A glutamate stands out from a helix of our target, a GIY-YIG nuclease family protein from Bacteroidota, offering a negative charge beside a stretch of leucines. Our binder is a nanobody that meets this helix with its three CDR loops and part of its framework. The structures and binding outcomes here are all predictions, with no measurements behind them.

The target's sequence is: MKTKKELKDIYKEMKFKMGVFQIRNMVNGKIYVEGSLDLVAIWNRHKFQLKMGVHPNEELQNDWKELGEEHFAYEILSEIKQDDTENVDYLKEVRQLELLFIEELQPFDEKGYNRRRRV

The starting nanobody's sequence is: QVQLVESGGGLVQAGGSLRLSCAASGFTSDDYRTAWFRRAPGKEREFVAAISLSSGLTFYTDSVKGRFTISRDHAKNTVSLQMNSLRPEDTAVYYCATTNLELDRVYWGQGTRVTVSA

Here is the predicted structure of the unmutated complex.
Amino acid sequence: MKTKKELKDIYKEMKFKMGVFQIRNMVNGKIYVEGSLDLVAIWNRHKFQLKMGVHPNEELQNDWKELGEEHFAYEILSEIKQDDTENVDYLKEVRQLELLFIEELQPFDEKGYNRRRRV
Amino acid sequence: QVQLVESGGGLVQAGGSLRLSCAASGFTSDDYRTAWFRRAPGKEREFVAAISLSSGLTFYTDSVKGRFTISRDHAKNTVSLQMNSLRPEDTAVYYCATTNLELDRVYWGQGTRVTVSA
């Protein structure tokens, strides 16, 4: 059995999959694009919220309720490899990559569930 | 004024190489990311590669991994795309793009044409 100190050390050395993913409605082709520092945790959170009917994206929640989970796909668009370079702001790296994919995919209106940022 | 100028496009035979360059000016900080996109005839624009100017992290679309290399020359404030083992399907207008996360905007160059003949 590992000590509390050993568990903390293991946790500090854990590396998470970071990058940009999409949730795709396979019936109408709409997509939702988002970047995350933890691609596994964010998908689990989305699934939980959608299953419980409490997802903050109302349009995605409504389509999930109508069509069911089996009609949605989770797809990683790009993964950021964490290396040993110090002082990397991985949140900023993820957000910049997210912006590039949103520019490419235009997941708004009839094409997707993303909301345009108000300026 | 933010300005992006691409160069290095041209006609090349399949299996050949080209090196594209993107010169950036008019930025008030070094906290921008530079990427290459391309638009093939009859297709929509697609992501090719990106490099973080602060961290050096690189990103590639699957179809170019192992053939294309994106890099930065800090002294010249340029970003380059080395394209090796070119194929006819790489034929496109290649655009340099850079991000401004504070304004949630992407700035574009005018593009450079790459034609790969069989």

That glutamate is the target's Glu93. We number sequentially along each chain, without an antibody numbering scheme. Every change is made to the nanobody, starting from the best design so far, the incumbent.

Take L57P, in CDR2, where the leucine rests against the target's Val88 and Glu93. Is this design worse at binding than the incumbent? Yes, it is predicted to be worse. No reliable bound structure emerges, so we can only suspect that proline restricts the backbone while giving up the leucine's reach.

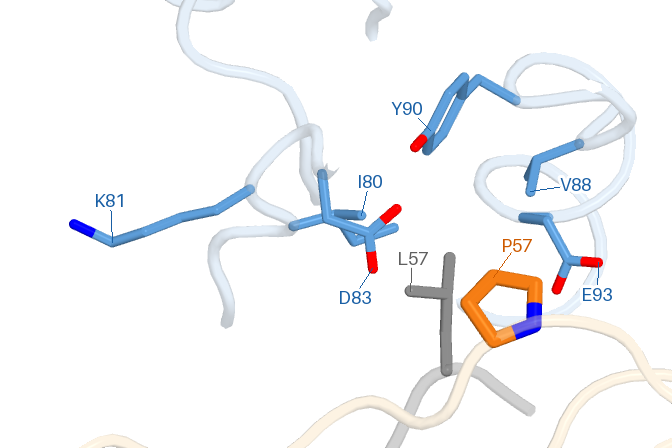
L57P near target Val88, Tyr90 and Glu93, with the old side chain in gray, the new one in orange and target residues in blue. Here and below, any dashes link polar atoms that lie close in one sampled model; the description keeps to bonds found in a majority of the models.

L57Y gives the same leucine's place, beside target Val88 and Glu93, to an aromatic ring. Is it worth pursuing? No, it is expected to bind worse. Again the nanobody's placement is uncertain, though a broad, rigid ring may fit poorly where a branched side chain sits.

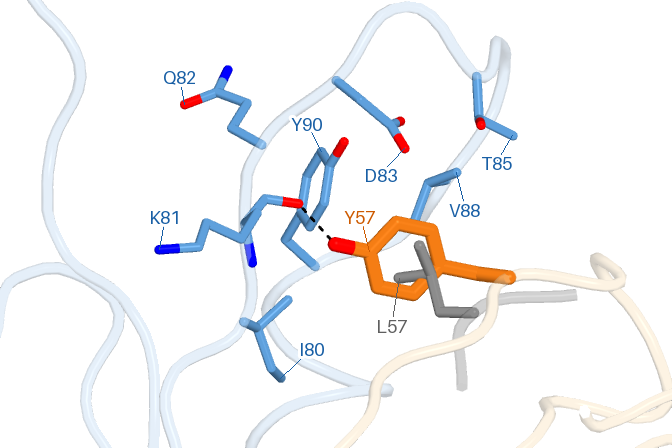
L57Y among target residues including Ile80, Asp83, Val88 and Tyr90.

In CDR3, Thr99 hydrogen-bonds to the target's Gln96 and lies against its Leu99 and Leu100. Is the nanobody a worse binder after T99S? Yes, its computed binding is worse. There is no dependable structure to inspect, but serine lacks threonine's methyl group, which plausibly matters beside leucines.

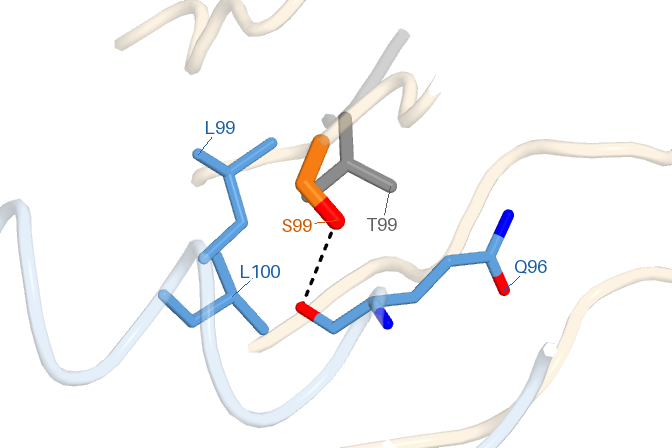
T99S beside target Gln96, Leu99 and Leu100.

Tyr32, in CDR1, has no lasting contact with the target. Is the Y32R design worse at binding than the incumbent? No, it is predicted to be far better, and it becomes the incumbent. The arginine only grazes target Gln96, which hardly explains the gain. Elsewhere, the nanobody's Arg33 settles against target Leu97 and Leu100, and its Ser54 gains a hydrogen bond to Glu93, while its Phe59 leaves Leu97 and its Thr99 loses the bond to Gln96. The benefit may be indirect, through how the loops sit.

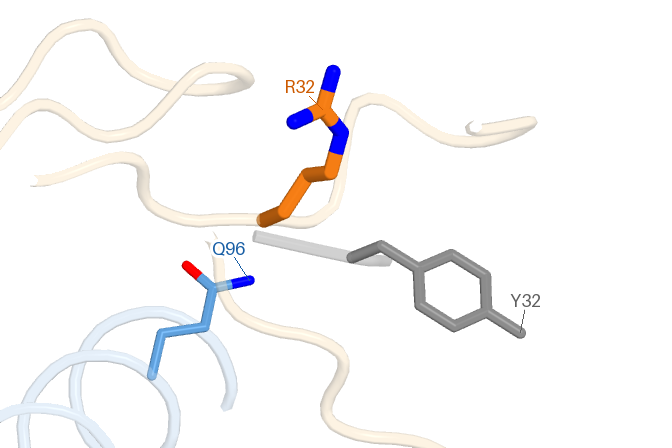
Y32R beside target Gln96.

With Arg32 in place, the nanobody's Thr99 leans on target Gln96, Leu99 and Leu100. Is T99S worth pursuing in this setting? No, modelled binding is again worse. Serine still touches the leucines and hydrogen-bonds to the backbone of Gln96, and the backbone of nanobody Glu46 bonds to target Glu104, but the nanobody's Ser54 lets go of Glu93. The same result in both settings suggests that the methyl group is useful.

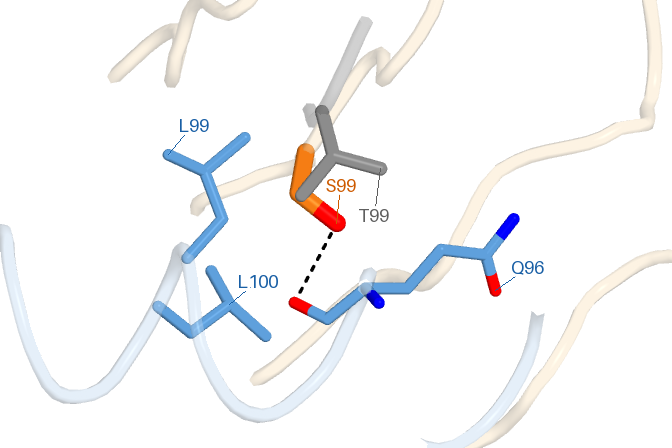
T99S with target Gln96, Leu99 and Leu100 drawn around it.

Ser52, in CDR2, hydrogen-bonds to the target's Glu93. Is the nanobody a worse binder after S52Y? Yes, far worse by prediction, and it has no trustworthy placement. Tyrosine keeps a hydroxyl but carries it much farther from the backbone, probably too far for the snug geometry that serine allows.

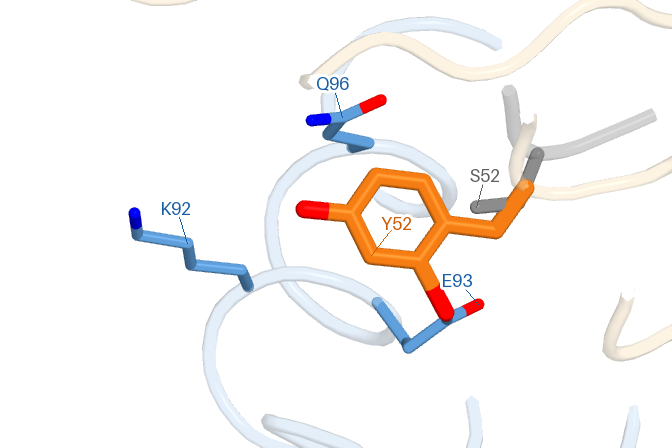
S52Y near target Lys92, Glu93 and Gln96.

Now combine R32K, F59T and V106Q. The nanobody's Arg32 brushes target Gln96, its Phe59 in CDR2 rests on Ser78, and its Val106 in CDR3 meets Leu99 and Glu103. Is this design worse at binding than the incumbent? Yes, it is computed to be far worse. Lys32 still brushes Gln96, and Thr59 touches target Leu97 and hydrogen-bonds to Ser78 and the backbone of Glu79. However, Gln106 loses target Leu99, the nanobody's Arg33 and Ser54 lose Leu100 and Glu93 respectively, and its Asp104 approaches the like-charged target Glu103. Lost packing and repulsion may outweigh the new bonds, but no single change can be blamed.

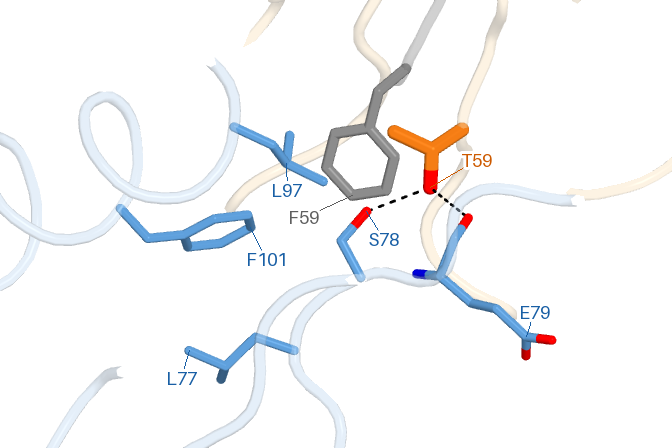
F59T near target Ser78, Glu79, Leu97 and Phe101.

Consider S54T, L57V and T99V together. The nanobody's Ser54 bonds to target Glu93, its Leu57 touches that glutamate, and its Thr99 meets Gln96, Leu99 and Leu100. Is the combination worth pursuing? No, it is predicted to bind far worse. Without a credible bound structure the cause stays open, although it seems that conservative substitutions can be costly as a group.

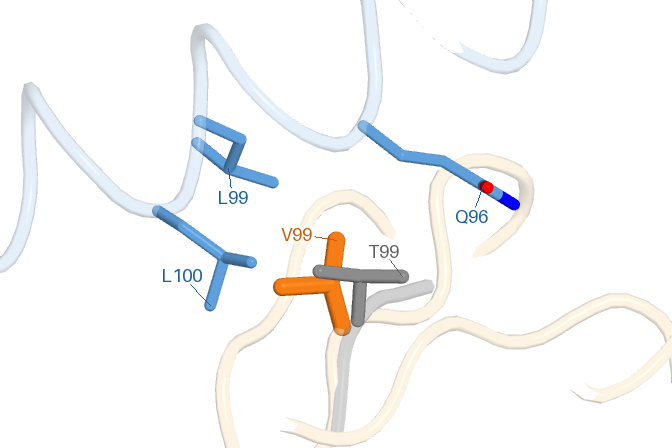
T99V beside target Gln96, Leu99 and Leu100.

Leu101, in CDR3, lies along the target's Lys92, Arg95 and Gln96. Is the nanobody a worse binder after L101F? Yes, it is expected to bind worse. Phenylalanine keeps the same partners, and the nanobody's Arg33 adds contacts with target Glu93 and Gln96, yet its Ser54 loses the bond to Glu93. Perhaps the larger ring shifts the nanobody enough to disturb CDR2.

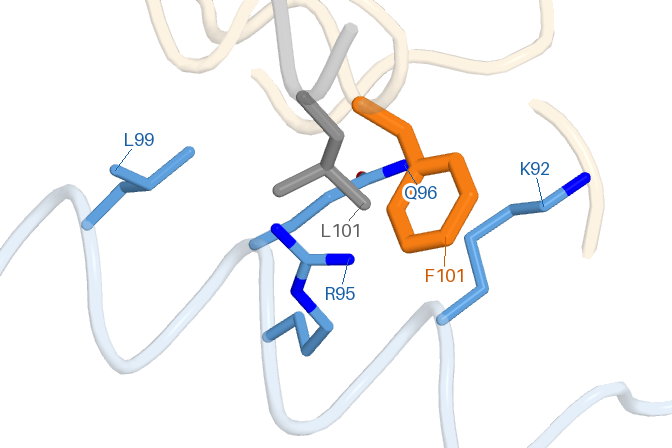
L101F among target Lys92, Arg95, Gln96 and Leu99.

S55G removes a CDR2 side chain that touches target Val88 and hydrogen-bonds to Glu93. Is this design worse at binding than the incumbent? Yes, the prediction is worse. Glycine makes no sustained contact, and the nanobody's Ser52 and Ser54 also lose their bonds to Glu93. The serines appear to work together, and a flexible glycine may loosen the loop that aligns them.

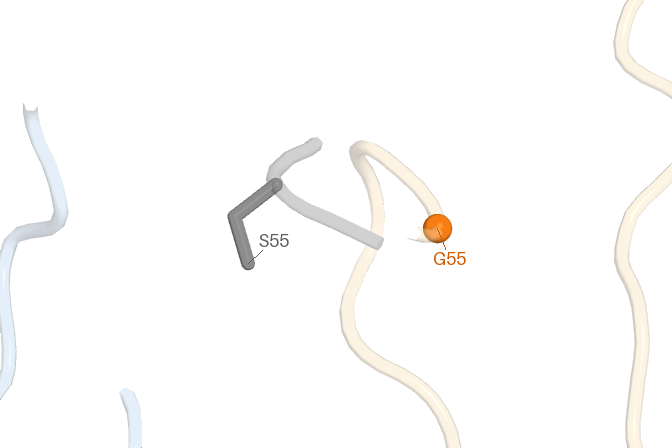
S55G, with the old binder overlaid on the new pose and no target residue near enough to draw.

V106L enlarges the CDR3 residue that meets target Leu99 and Glu103. Is it worth pursuing? Not for binding, which is computed to be about the same, so valine stays. Leucine touches target Leu100 and Glu103, while the nanobody's Trp108 loses a hydrogen bond to Glu103. This looks like an even trade at a position with some room.

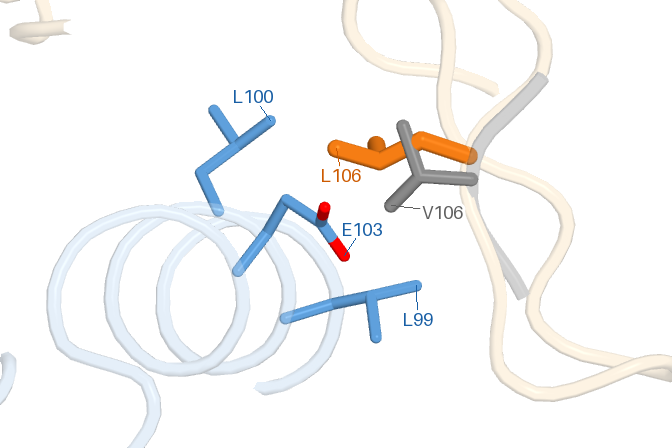
V106L beside target Leu99, Leu100 and Glu103.

Arg33, in CDR1, forms a salt bridge with target Glu93, bonds to its backbone, and lies across Gln96, Leu97 and Leu100. Is the nanobody a worse binder after R33M? No, it is predicted to bind better, and the incumbent now carries Y32R and R33M. Methionine packs against all the same residues and bonds through its backbone to Gln96, while the nanobody's Thr99 regains its own bond to Gln96. A flexible, nonpolar chain probably suits this leucine-rich patch well enough to repay the lost salt bridge.

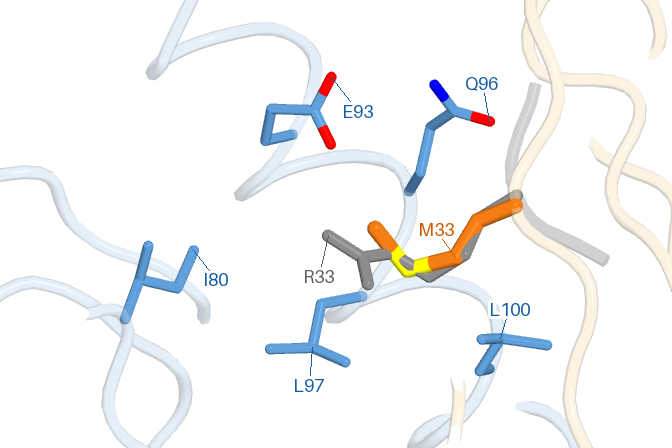
R33M among target Glu93, Gln96, Leu97 and Leu100.

Next come R32Y, S52R and L57K together. The nanobody's Arg32 skims target Gln96, its Ser52 bonds to Glu93, and its Leu57 touches Glu93. Is this design worse at binding than the incumbent? Yes, it is modelled as far worse. Tyr32 still skims Gln96. Arg52 forms a salt bridge with target Glu93, bonds to Gln96 and touches Lys92, and Lys57 pairs with target Asp83. These attractive contacts do not explain the decline. Undoing Y32R may contribute, as may fitting long charged chains into CDR2, but we cannot separate the effects.

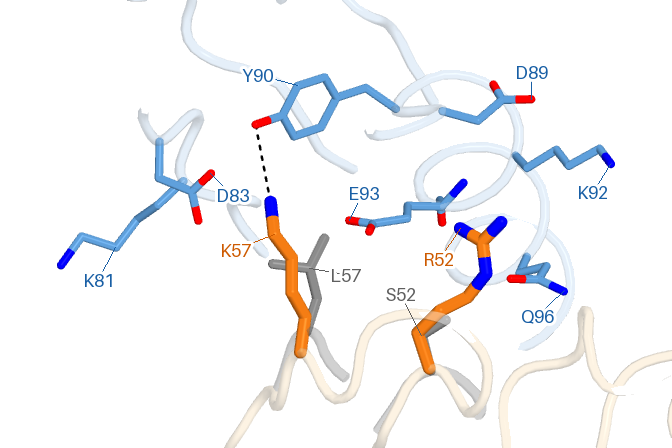
L57K and S52R near target Asp83, Lys92, Glu93 and Gln96.

Take F59M, N100S and L103E. The nanobody's Phe59 now rests on target Ile80 and Leu97, while in CDR3 its Asn100 scarcely reaches Leu99 and its Leu103 has no regular partner. Is this design worth pursuing? Yes, it is expected to bind better, and all three changes join the incumbent. Met59 keeps the phenylalanine's partners, Ser100 remains marginal, and the new glutamate makes no steady contact. Neither the reason nor the change responsible is evident from the contacts.

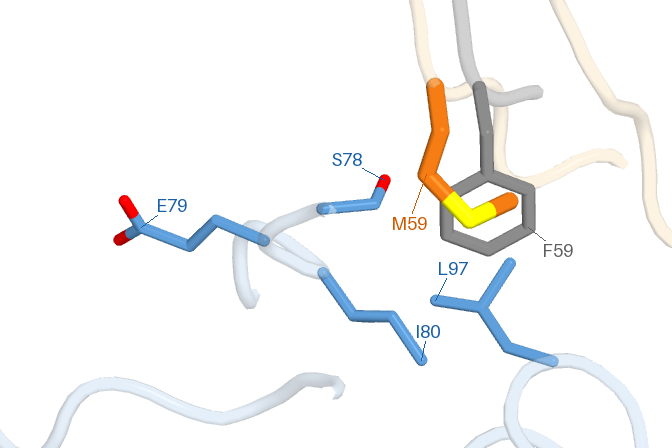
F59M near target Ser78, Glu79, Ile80 and Leu97.

The nanobody's Met59 lies against target Ile80 and Leu97. Is it a worse binder after M59V? No, predicted binding is about the same, and methionine stays. Valine keeps only Leu97, but the nanobody's Leu57 takes up Ile80, and its Arg32 and Asp104 gain contacts with target Gln96 and Arg117. Other residues may be compensating for the shorter side chain.

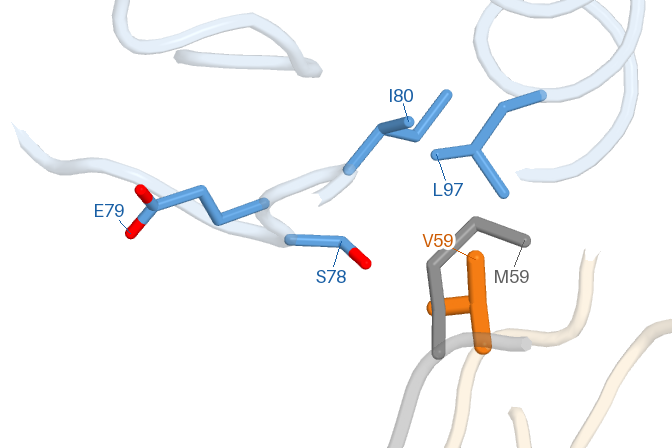
M59V near target Ser78, Glu79, Ile80 and Leu97.

M33A shortens the CDR1 side chain spanning target Glu93, Gln96, Leu97 and Leu100. Is this design worse at binding than the incumbent? Yes, it is computed to be worse. Alanine holds only Gln96, and the nanobody's Leu57 leaves target Tyr90, although its Met59 and Leu101 pick up Ser78 and Lys92. Methionine's value therefore seems to involve filling space against the helix, beyond simply removing arginine's charge.

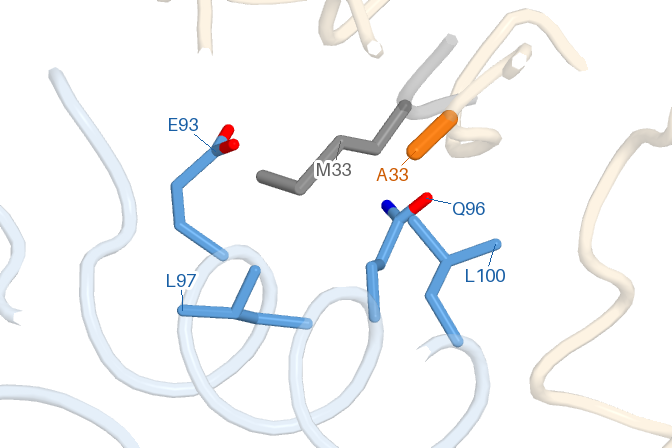
M33A among target Glu93, Gln96, Leu97 and Leu100.

S52R, made alone, puts a positive charge where the nanobody's serine hydrogen-bonds to target Glu93. Is it worth pursuing? No, it is predicted to bind far worse. The salt bridge to Glu93 forms, but the nanobody's Ser55 loses both Val88 and Glu93, and its Met33 loses Glu93, despite new contacts elsewhere with target Gln96 and Arg117. Since tyrosine also fares badly here, the likely trouble is bulk where a small residue fits.

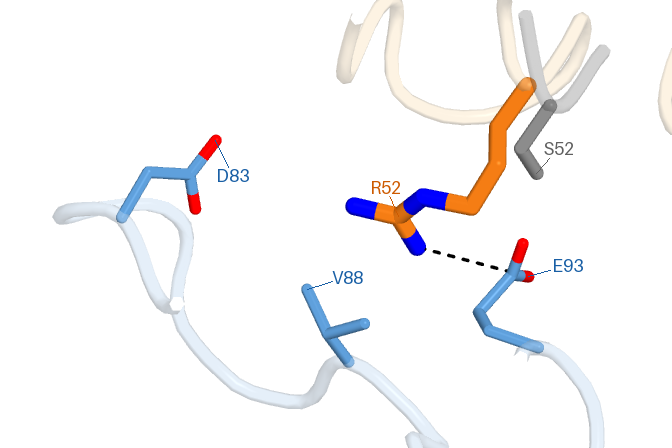
S52R near target Asp83, Val88 and Glu93.

The best design overall carries Y32R, R33M, F59M, N100S and L103E. It is predicted to bind far better than the starting nanobody, and its interface is modelled with confidence.

Its sequence is: QVQLVESGGGLVQAGGSLRLSCAASGFTSDDRMTAWFRRAPGKEREFVAAISLSSGLTMYTDSVKGRFTISRDHAKNTVSLQMNSLRPEDTAVYYCATTSLEEDRVYWGQGTRVTVSA

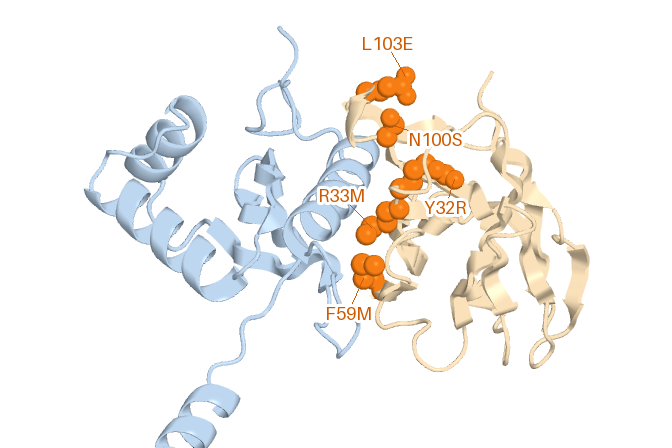
The whole final complex, with the target in pale blue, the binder in pale orange and side chains that differ from the start as orange spheres.

So what does this target want from a binder? Around its Glu93, the predictions favor small hydrogen-bond donors, the nanobody's Ser52 and Ser55, with Leu57 nearby against target Tyr90. Along the helix from target Arg95 to Leu100, they favor methionine at nanobody position 33, threonine at 99 and leucine at 101. They also prefer arginine to tyrosine at 32, despite its slight contact. Nanobody position 59 accepts methionine or valine, and 106 accepts valine or leucine.

Other contacts complete the modelled interface, though no design tests them. The nanobody's Asp31 and Arg45 form salt bridges with target Lys92 and Glu104, and its Ala35, Phe37, Phe47 and Trp108 cover target Leu100, Phe101, Glu103 and Glu104.

On the nanobody, the predictions argue against bulk at 52, glycine at 55, proline or tyrosine at 57, alanine at 33, serine at 99 and phenylalanine at 101. Above all, they favor close nonpolar packing on the helix and undisturbed serines around target Glu93 over a salt bridge to that glutamate.